Minibinder mutations at the interface with Thermicanus Mini-ribonuclease 3

The target is Mini-ribonuclease 3 from Thermicanus, and the sequence used may be one domain of the protein.

Target sequence: MEGYFHKNPLERNPALLNALTLAYLGDSIYEVYVRYALIAQGKVNPHRLHREAIRFVAAKGQSRQLERIKEELTTEEEAIVRRARNSKPNHSPKHTVVKDYLQATAFEALISYLFLTGKKERMEELIDLGIKEILKEAESK

The site spans several helices and their neighboring loops. It is met by a 67-residue minibinder.

Starting design: SDFEIMFLARRFFRDYDLSPSDQAKVMRRFRRYYRAYRASNDDGEGDGYVEDLARLFLKAVEEVLSQ

Predicted complex (target, then binder):
Amino acid sequence: MEGYFHKNPLERNPALLNALTLAYLGDSIYEVYVRYALIAQGKVNPHRLHREAIRFVAAKGQSRQLERIKEELTTEEEAIVRRARNSKPNHSPKHTVVKDYLQATAFEALISYLFLTGKKERMEELIDLGIKEILKEAESK
Amino acid sequence: SDFEIMFLARRFFRDYDLSPSDQAKVMRRFRRYYRAYRASNDDGEGDGYVEDLARLFLKAVEEVLSQ
């Protein structure tokens, strides 16, 4: 963590922040990478760029991303994800929309946690895995 | 607070292609449900808090779409 964030450090351990607070920050961080990836592909039409970005940053896309990377997570990362999902004990949501929402919150919280703890390379590795998969789906159309 | 409501709504509306009018209707319903939820749950952010909010939001969306 360099520059602005080093000069303005958090007083609280990021692992102790509320899951929605973490996700709030993680939502913005992830969107920066998504928008950059689309622009780097040559997608510069603002209307198309917006529509394309939704596939990544919408709850469905983030839920798929989390499922893709879950076997790659460390014990520490799994703990962050589990806490951020904040699921009821012994409960699996039947509604796909609710499930995706919980998964997206957990994904964004994980991104935020890695960013705030100075693990930028690890964060970017996990982001890249998901972006590659979603771009692969776009090629098949 | 209003930030929780707006943040959750932003992500949800990314998944649904709703008109601005329908989004406004959803937000009015969700705010009402959220207030009732908070009044009944003094402990705040217990187990299942995010899940409960997502359910209330989905309920509001489904009601607007069924009209």

In the starting complex, the binder's first helix lies against target Leu20, Tyr24, Tyr101 and the acidic Asp27, Glu31 and Glu108. A binder loop reaches target Asn86, and the third helix faces target Lys88, His91 and a nonpolar patch around Val98. All structures and effects here come from computation, not experiment. Each trial mutates the binder and is compared with the best design so far.

In trial 1, the aspartate 17 to glutamate substitution is predicted to be neutral for affinity. Neither side chain makes steady contact with the target from this loop position, so the extra length apparently has nothing to act on. The starting design stays in place.

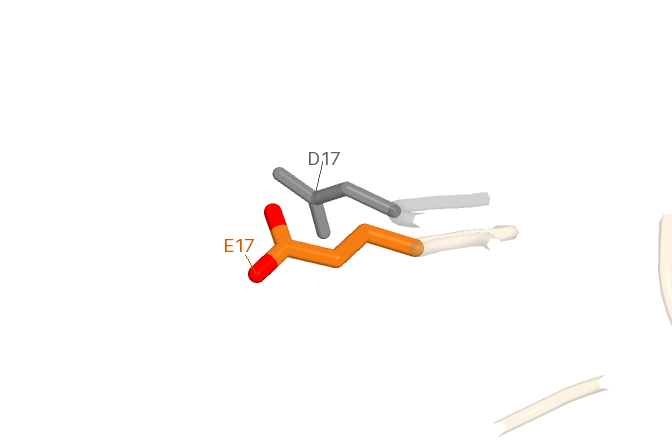
Aspartate 17 to glutamate, with the old side chain gray and the new one orange; target residues, blue in these close-ups, are too distant to appear. In every panel, a dashed line is a polar contact in that particular model; some don't hold up in repeat predictions, and the text doesn't count them.

Trial 2, the arginine 10 to histidine variant, brings no predicted gain or loss. In the first helix, arginine forms salt bridges with target Asp27 and Glu31, whereas the shorter, mostly uncharged histidine only hydrogen bonds to Asp27. A positive charge seems dispensable here. The mutation is not kept.

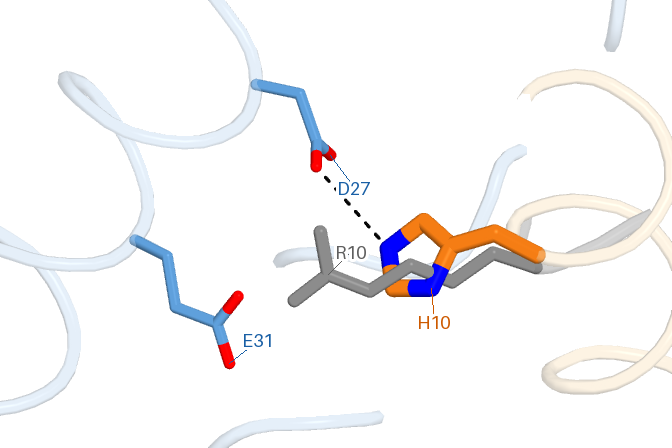
Arginine 10 to histidine, beside target Asp27 and Glu31.

Following glutamate 51 to tyrosine and aspartate 52 to glycine in trial 3, the modelled complex is about equally stable. In the binder's third helix, Glu51 hydrogen bonds to target His91 and the Lys88 backbone. Tyrosine gives up those bonds, keeps the packing against target Leu102 and adds Pro93 and Val98. Glycine loses the salt bridge to target Lys88. New packing may offset the lost polar contacts, and neither mutation is kept.

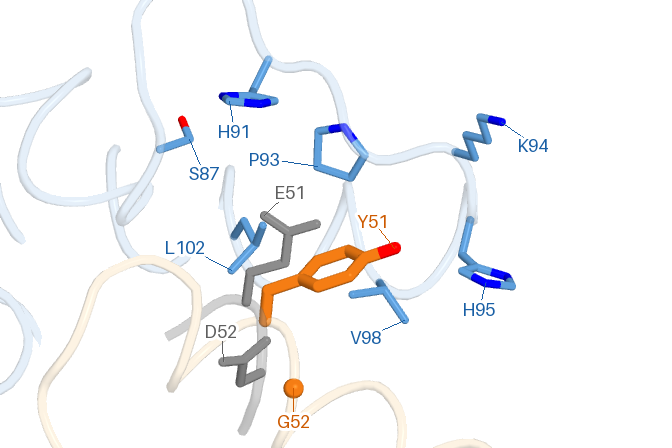
Glutamate 51 to tyrosine and aspartate 52 to glycine, with target His91, Pro93, Val98 and Leu102.

In the phenylalanine 7 to tyrosine variant of trial 4, predicted recognition of the target is about equal to that of the best design so far. Both rings rest on target Leu20, Ala23 and Tyr24. Tyrosine adds a hydrogen bond to target Glu108 but loses contact with Asp27, while binder Arg11 changes partners. The hydroxyl fits without evident benefit, so phenylalanine stays.

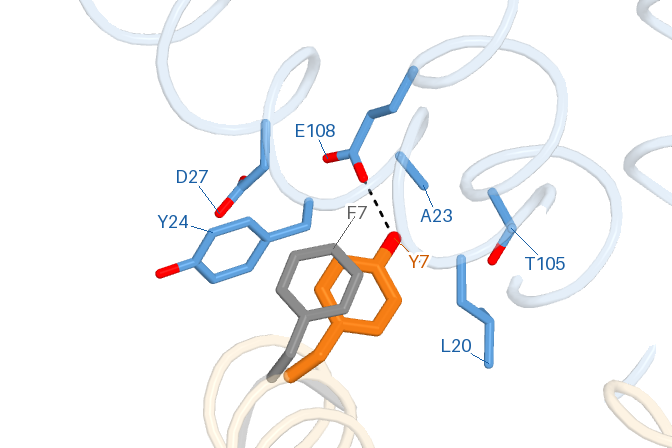
Phenylalanine 7 to tyrosine, among target Leu20, Ala23, Tyr24, Asp27 and Glu108.

All told, the aspartate 52 to glutamate variant of trial 5 is expected to bind much as before. The longer side chain keeps its charge but loses the salt bridge to target Lys88. As in trial 3, that pairing appears expendable. The mutation is set aside.

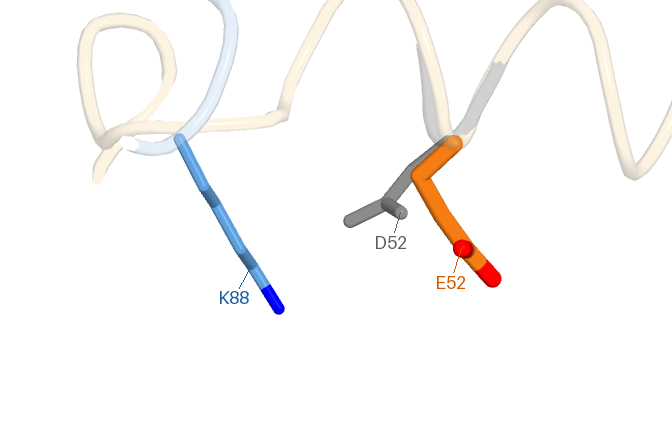
Aspartate 52 to glutamate, next to target Lys88.

In trial 6, the paired arginine 14 to glutamate and glycine 48 to aspartate substitutions reduce predicted affinity. Binder Arg14 forms salt bridges with target Asp27 and Glu31, hydrogen bonds to the Val57 backbone and leans on Val57 and Ala58. Glutamate only grazes the last two and brings negative charge toward an acidic patch. In the binder loop, Asp48 loses the backbone hydrogen bonds that glycine makes with target Asn86. Either change could be responsible, and both are dropped.

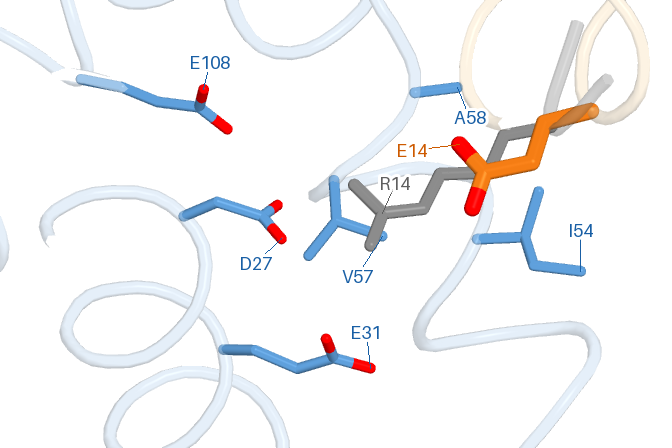
Arginine 14 to glutamate, with target Asp27, Glu31, Val57 and Ala58.

Trial 7, the aspartate 47 to glutamate variant, shows neither gain nor loss in computed binding. This loop aspartate only brushes target Asn86, Lys88 and Pro89. Glutamate reaches far enough to lie against Pro89, but that contact seems to count for little, and aspartate stays.

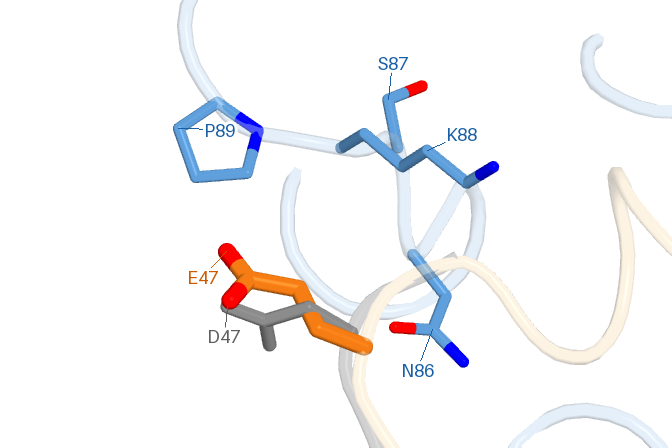
Aspartate 47 to glutamate, near target Asn86, Ser87, Lys88 and Pro89.

Following aspartate 15 to tryptophan in trial 8, the complex is predicted to be less stable. The aspartate, in the first helix, hydrogen bonds to the backbone of target Ala59, while tryptophan finds no lasting contact. The binder also sits differently, with its Phe12 leaving target Val97 and Tyr101 and its Glu4 leaving Leu20. The bulky ring probably cannot stand in for a small hydrogen bond acceptor, and it is dropped.

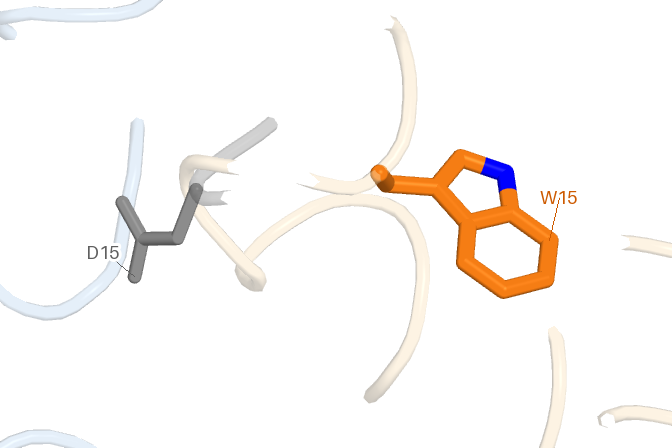
Aspartate 15 to tryptophan, with the old binder laid onto the new pose and no target residue near enough to draw.

In the glutamate 45 to serine variant of trial 9, modelled recognition matches that of the best design so far. The shorter serine loses this loop position's hydrogen bond to target Asn18, which suggests that the bond contributes little. The mutation is not carried forward.

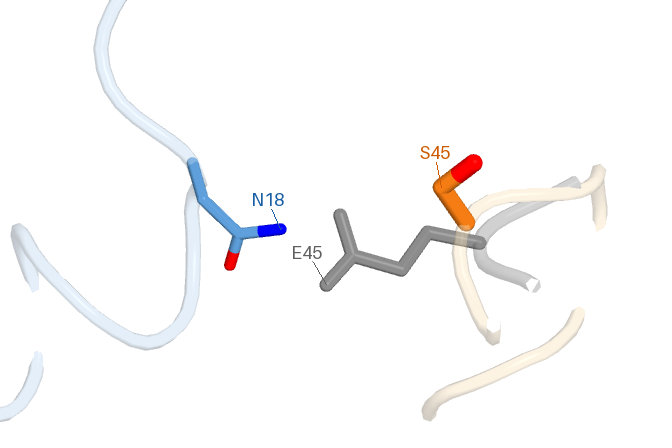
Glutamate 45 to serine, beside target Asn18.

All told, trial 10's variant, arginine 11 to lysine with leucine 53 to glutamine, is predicted to bind no differently. Lysine preserves the salt bridge to target Glu108 and the packing on Tyr101. It trades contacts with target Ala104 and Thr105 for Ala59, Gln62 and the Val57 backbone. Binder Leu53 only skims target Leu20, and glutamine makes no steady contact. Either basic residue seems to serve at position 11, and neither mutation is adopted here.

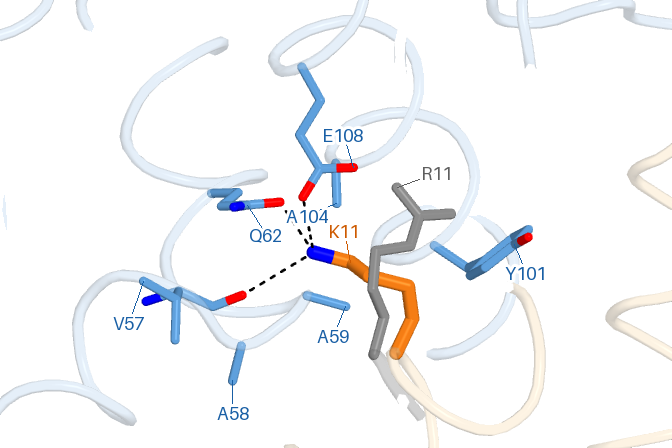
Arginine 11 to lysine, with target Val57, Ala59, Gln62, Tyr101, Ala104 and Glu108.

In trial 11, the leucine 53 to methionine and leucine 58 to isoleucine substitutions together leave predicted affinity about the same. Methionine makes no lasting target contact. Isoleucine, in the third helix, keeps leucine's packing against target His95 and Val97 and adds Val98, so this surface appears to accept either shape. Both leucines stay.

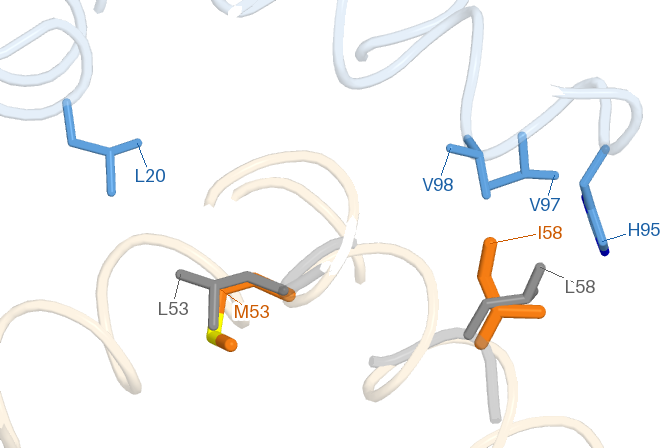
Leucine 58 to isoleucine and leucine 53 to methionine, with target Leu20, His95, Val97 and Val98.

Trial 12, phenylalanine 7 to leucine with arginine 55 to asparagine, gives no predicted gain and no loss. The smaller leucine still covers target Leu20 and Tyr24 but no longer Ala23 or Asp27. Asparagine keeps arginine's contact with target Val98 and loses its hydrogen bond to His91. Neither the ring nor that bond looks essential, and the starting design remains the best so far.

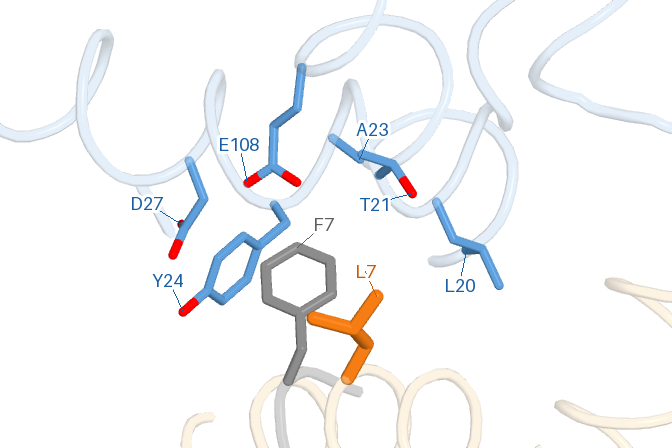
Phenylalanine 7 to leucine, against target Leu20, Ala23, Tyr24 and Asp27.

Following valine 50 to tyrosine in trial 13, the modelled complex is more stable. Valine, in the third helix, touches target Leu20 and Leu102. Tyrosine keeps Leu20, exchanges Leu102 for Asn86 and hydrogen bonds to target Asn18. A larger side chain with a polar tip plausibly fills this space better, although contacts along the binder's first helix shift too. This becomes the best design so far, and Tyr50 is carried forward.

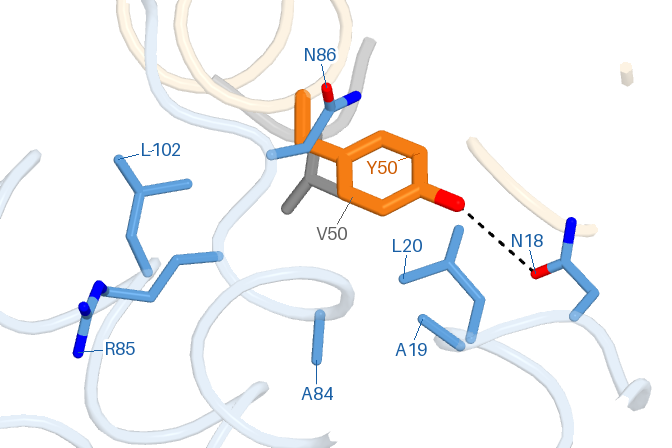
Valine 50 to tyrosine, with target Asn18, Leu20, Asn86 and Leu102.

In the leucine 58 to tyrosine variant of trial 14, predicted recognition is level with that of the best design so far. The ring lies against target His95 and Val97 just as leucine does, so its added bulk finds no new partner. Leucine is retained.

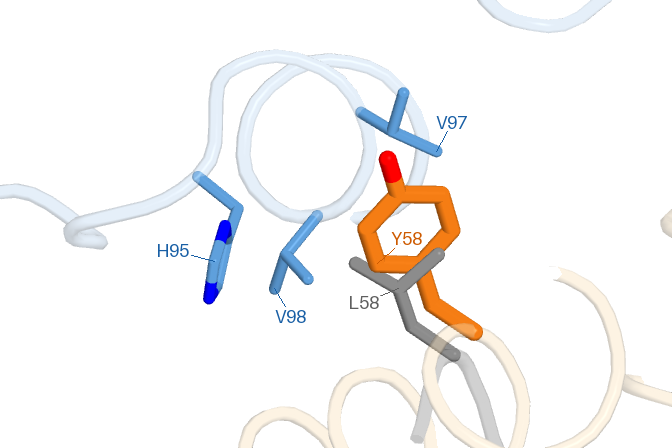
Leucine 58 to tyrosine, beside target His95, Val97 and Val98.

All told, the glycine 46 to asparagine variant of trial 15 is expected to bind about as strongly. This loop residue hydrogen bonds to target Asn86 through its backbone both before and after, which may explain why a side chain makes little difference. Glycine stays.

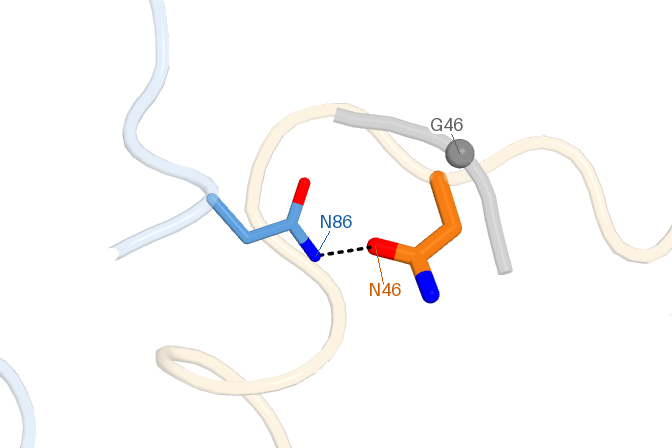
Glycine 46 to asparagine, next to target Asn86.

In trial 16, the aspartate 47 to glutamate substitution, now alongside binder Tyr50, is again neutral for predicted affinity. As before, glutamate settles against target Pro89, where aspartate only brushes the loop from Asn86 to Pro89. It is not kept.

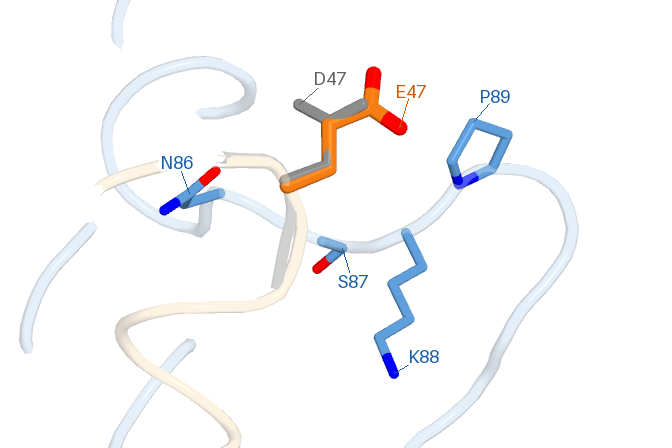
Aspartate 47 to glutamate, near the target loop from Asn86 to Pro89.

Trial 17, the glutamate 4 to alanine variant, is predicted to bind far better. Glutamate, early in the first helix, presses against target Leu20, while alanine hardly reaches it. Elsewhere, binder Phe7 regains target Tyr24, binder Arg14 regains its salt bridge to target Glu31, and binder Asp15 hydrogen bonds to target Tyr101. The same gains appear in trial 14 without benefit, so contacts alone do not explain the result. Removing a charge from beside a nonpolar residue may help, as may alanine's preference for helices. Ala4 joins Tyr50 in the best design so far.

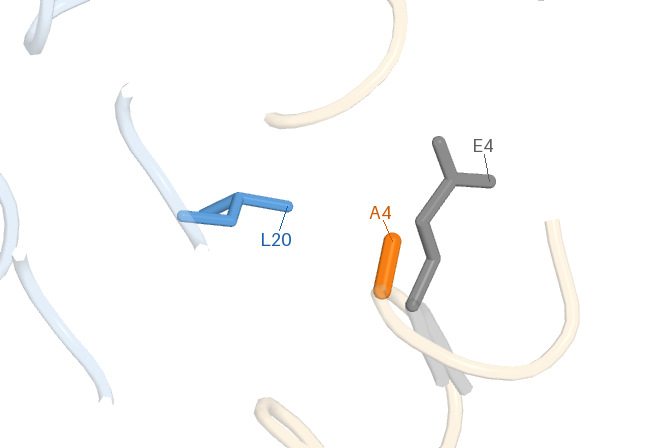
Glutamate 4 to alanine, beside target Leu20.

Following arginine 10 to tyrosine and arginine 11 to lysine in trial 18, the complex is predicted to be more stable. Tyr10 replaces a salt bridge to target Asp27 with a hydrogen bond. Lys11 keeps the contacts with target Tyr101 and Glu108 but gives up those Arg11 now makes with Asp27 and Gln62. Binder Arg14 recovers its hydrogen bond to the target Val57 backbone. Thinning the cluster of arginines may ease crowding and repulsion, but neither mutation is tested alone, so the credit belongs to the pair. Both are kept.

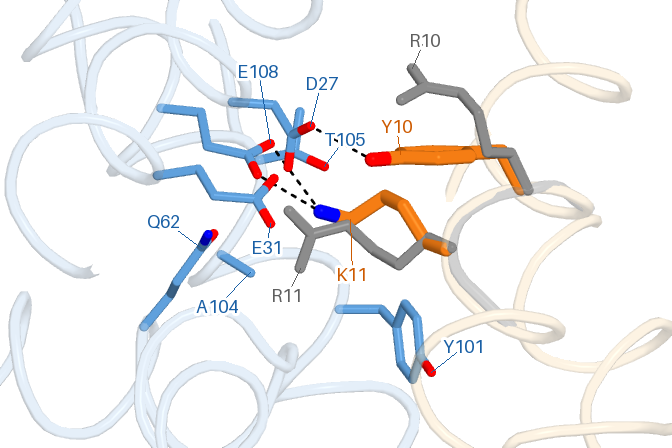
Arginine 10 to tyrosine and arginine 11 to lysine, with target Asp27, Gln62, Tyr101 and Glu108.

The best design overall carries Ala4, Tyr10, Lys11 and Tyr50. It is predicted to bind far better than the starting design, with a confidently modelled interface.

Final design: SDFAIMFLAYKFFRDYDLSPSDQAKVMRRFRRYYRAYRASNDDGEGDGYYEDLARLFLKAVEEVLSQ

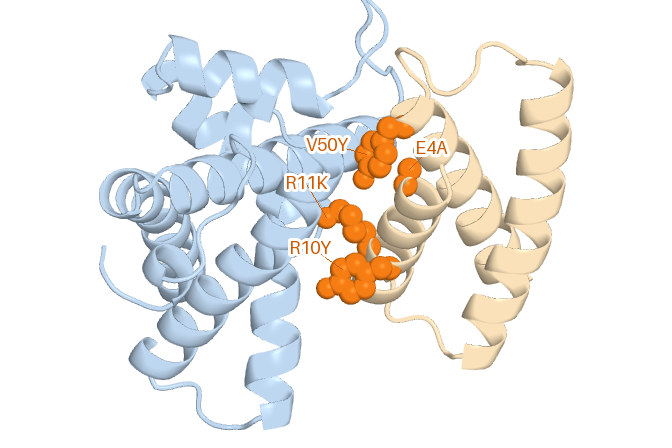
The whole final complex, with the target pale blue, the binder pale orange and the side chains that differ from the start as orange spheres.

For this target, the predictions favor a first helix that combines nonpolar packing with well-placed charges. Binder Phe3, Phe7 and Phe12 cover target Leu20, Ala23, Tyr24 and Tyr101, and position 7 also tolerates tyrosine or leucine. Alanine is much preferred to glutamate at binder position 4. The target's acidic patch is met by a hydrogen bond donor at binder position 10 for Asp27, a basic residue at 11 for Glu108, and arginine at 14 for Asp27 and Glu31. Binder Asp15 supplies a small acceptor for the target Ala59 backbone.

In the binder's third helix, the predictions favor tyrosine over valine at position 50. In the final model it lies on target Leu20, Leu102 and Thr105 and hydrogen bonds to Thr105, so its fit may matter more than any particular partner. Position 58 accepts leucine, isoleucine or tyrosine against target His95 and Val97. The changes tried at binder positions 17, 45 to 47, 51 to 53 and 55 make little predicted difference. The changes to avoid are tryptophan at binder position 15 and the combination of glutamate at 14 with aspartate at 48, which strips contacts from both the target's acidic patch and its Asn86.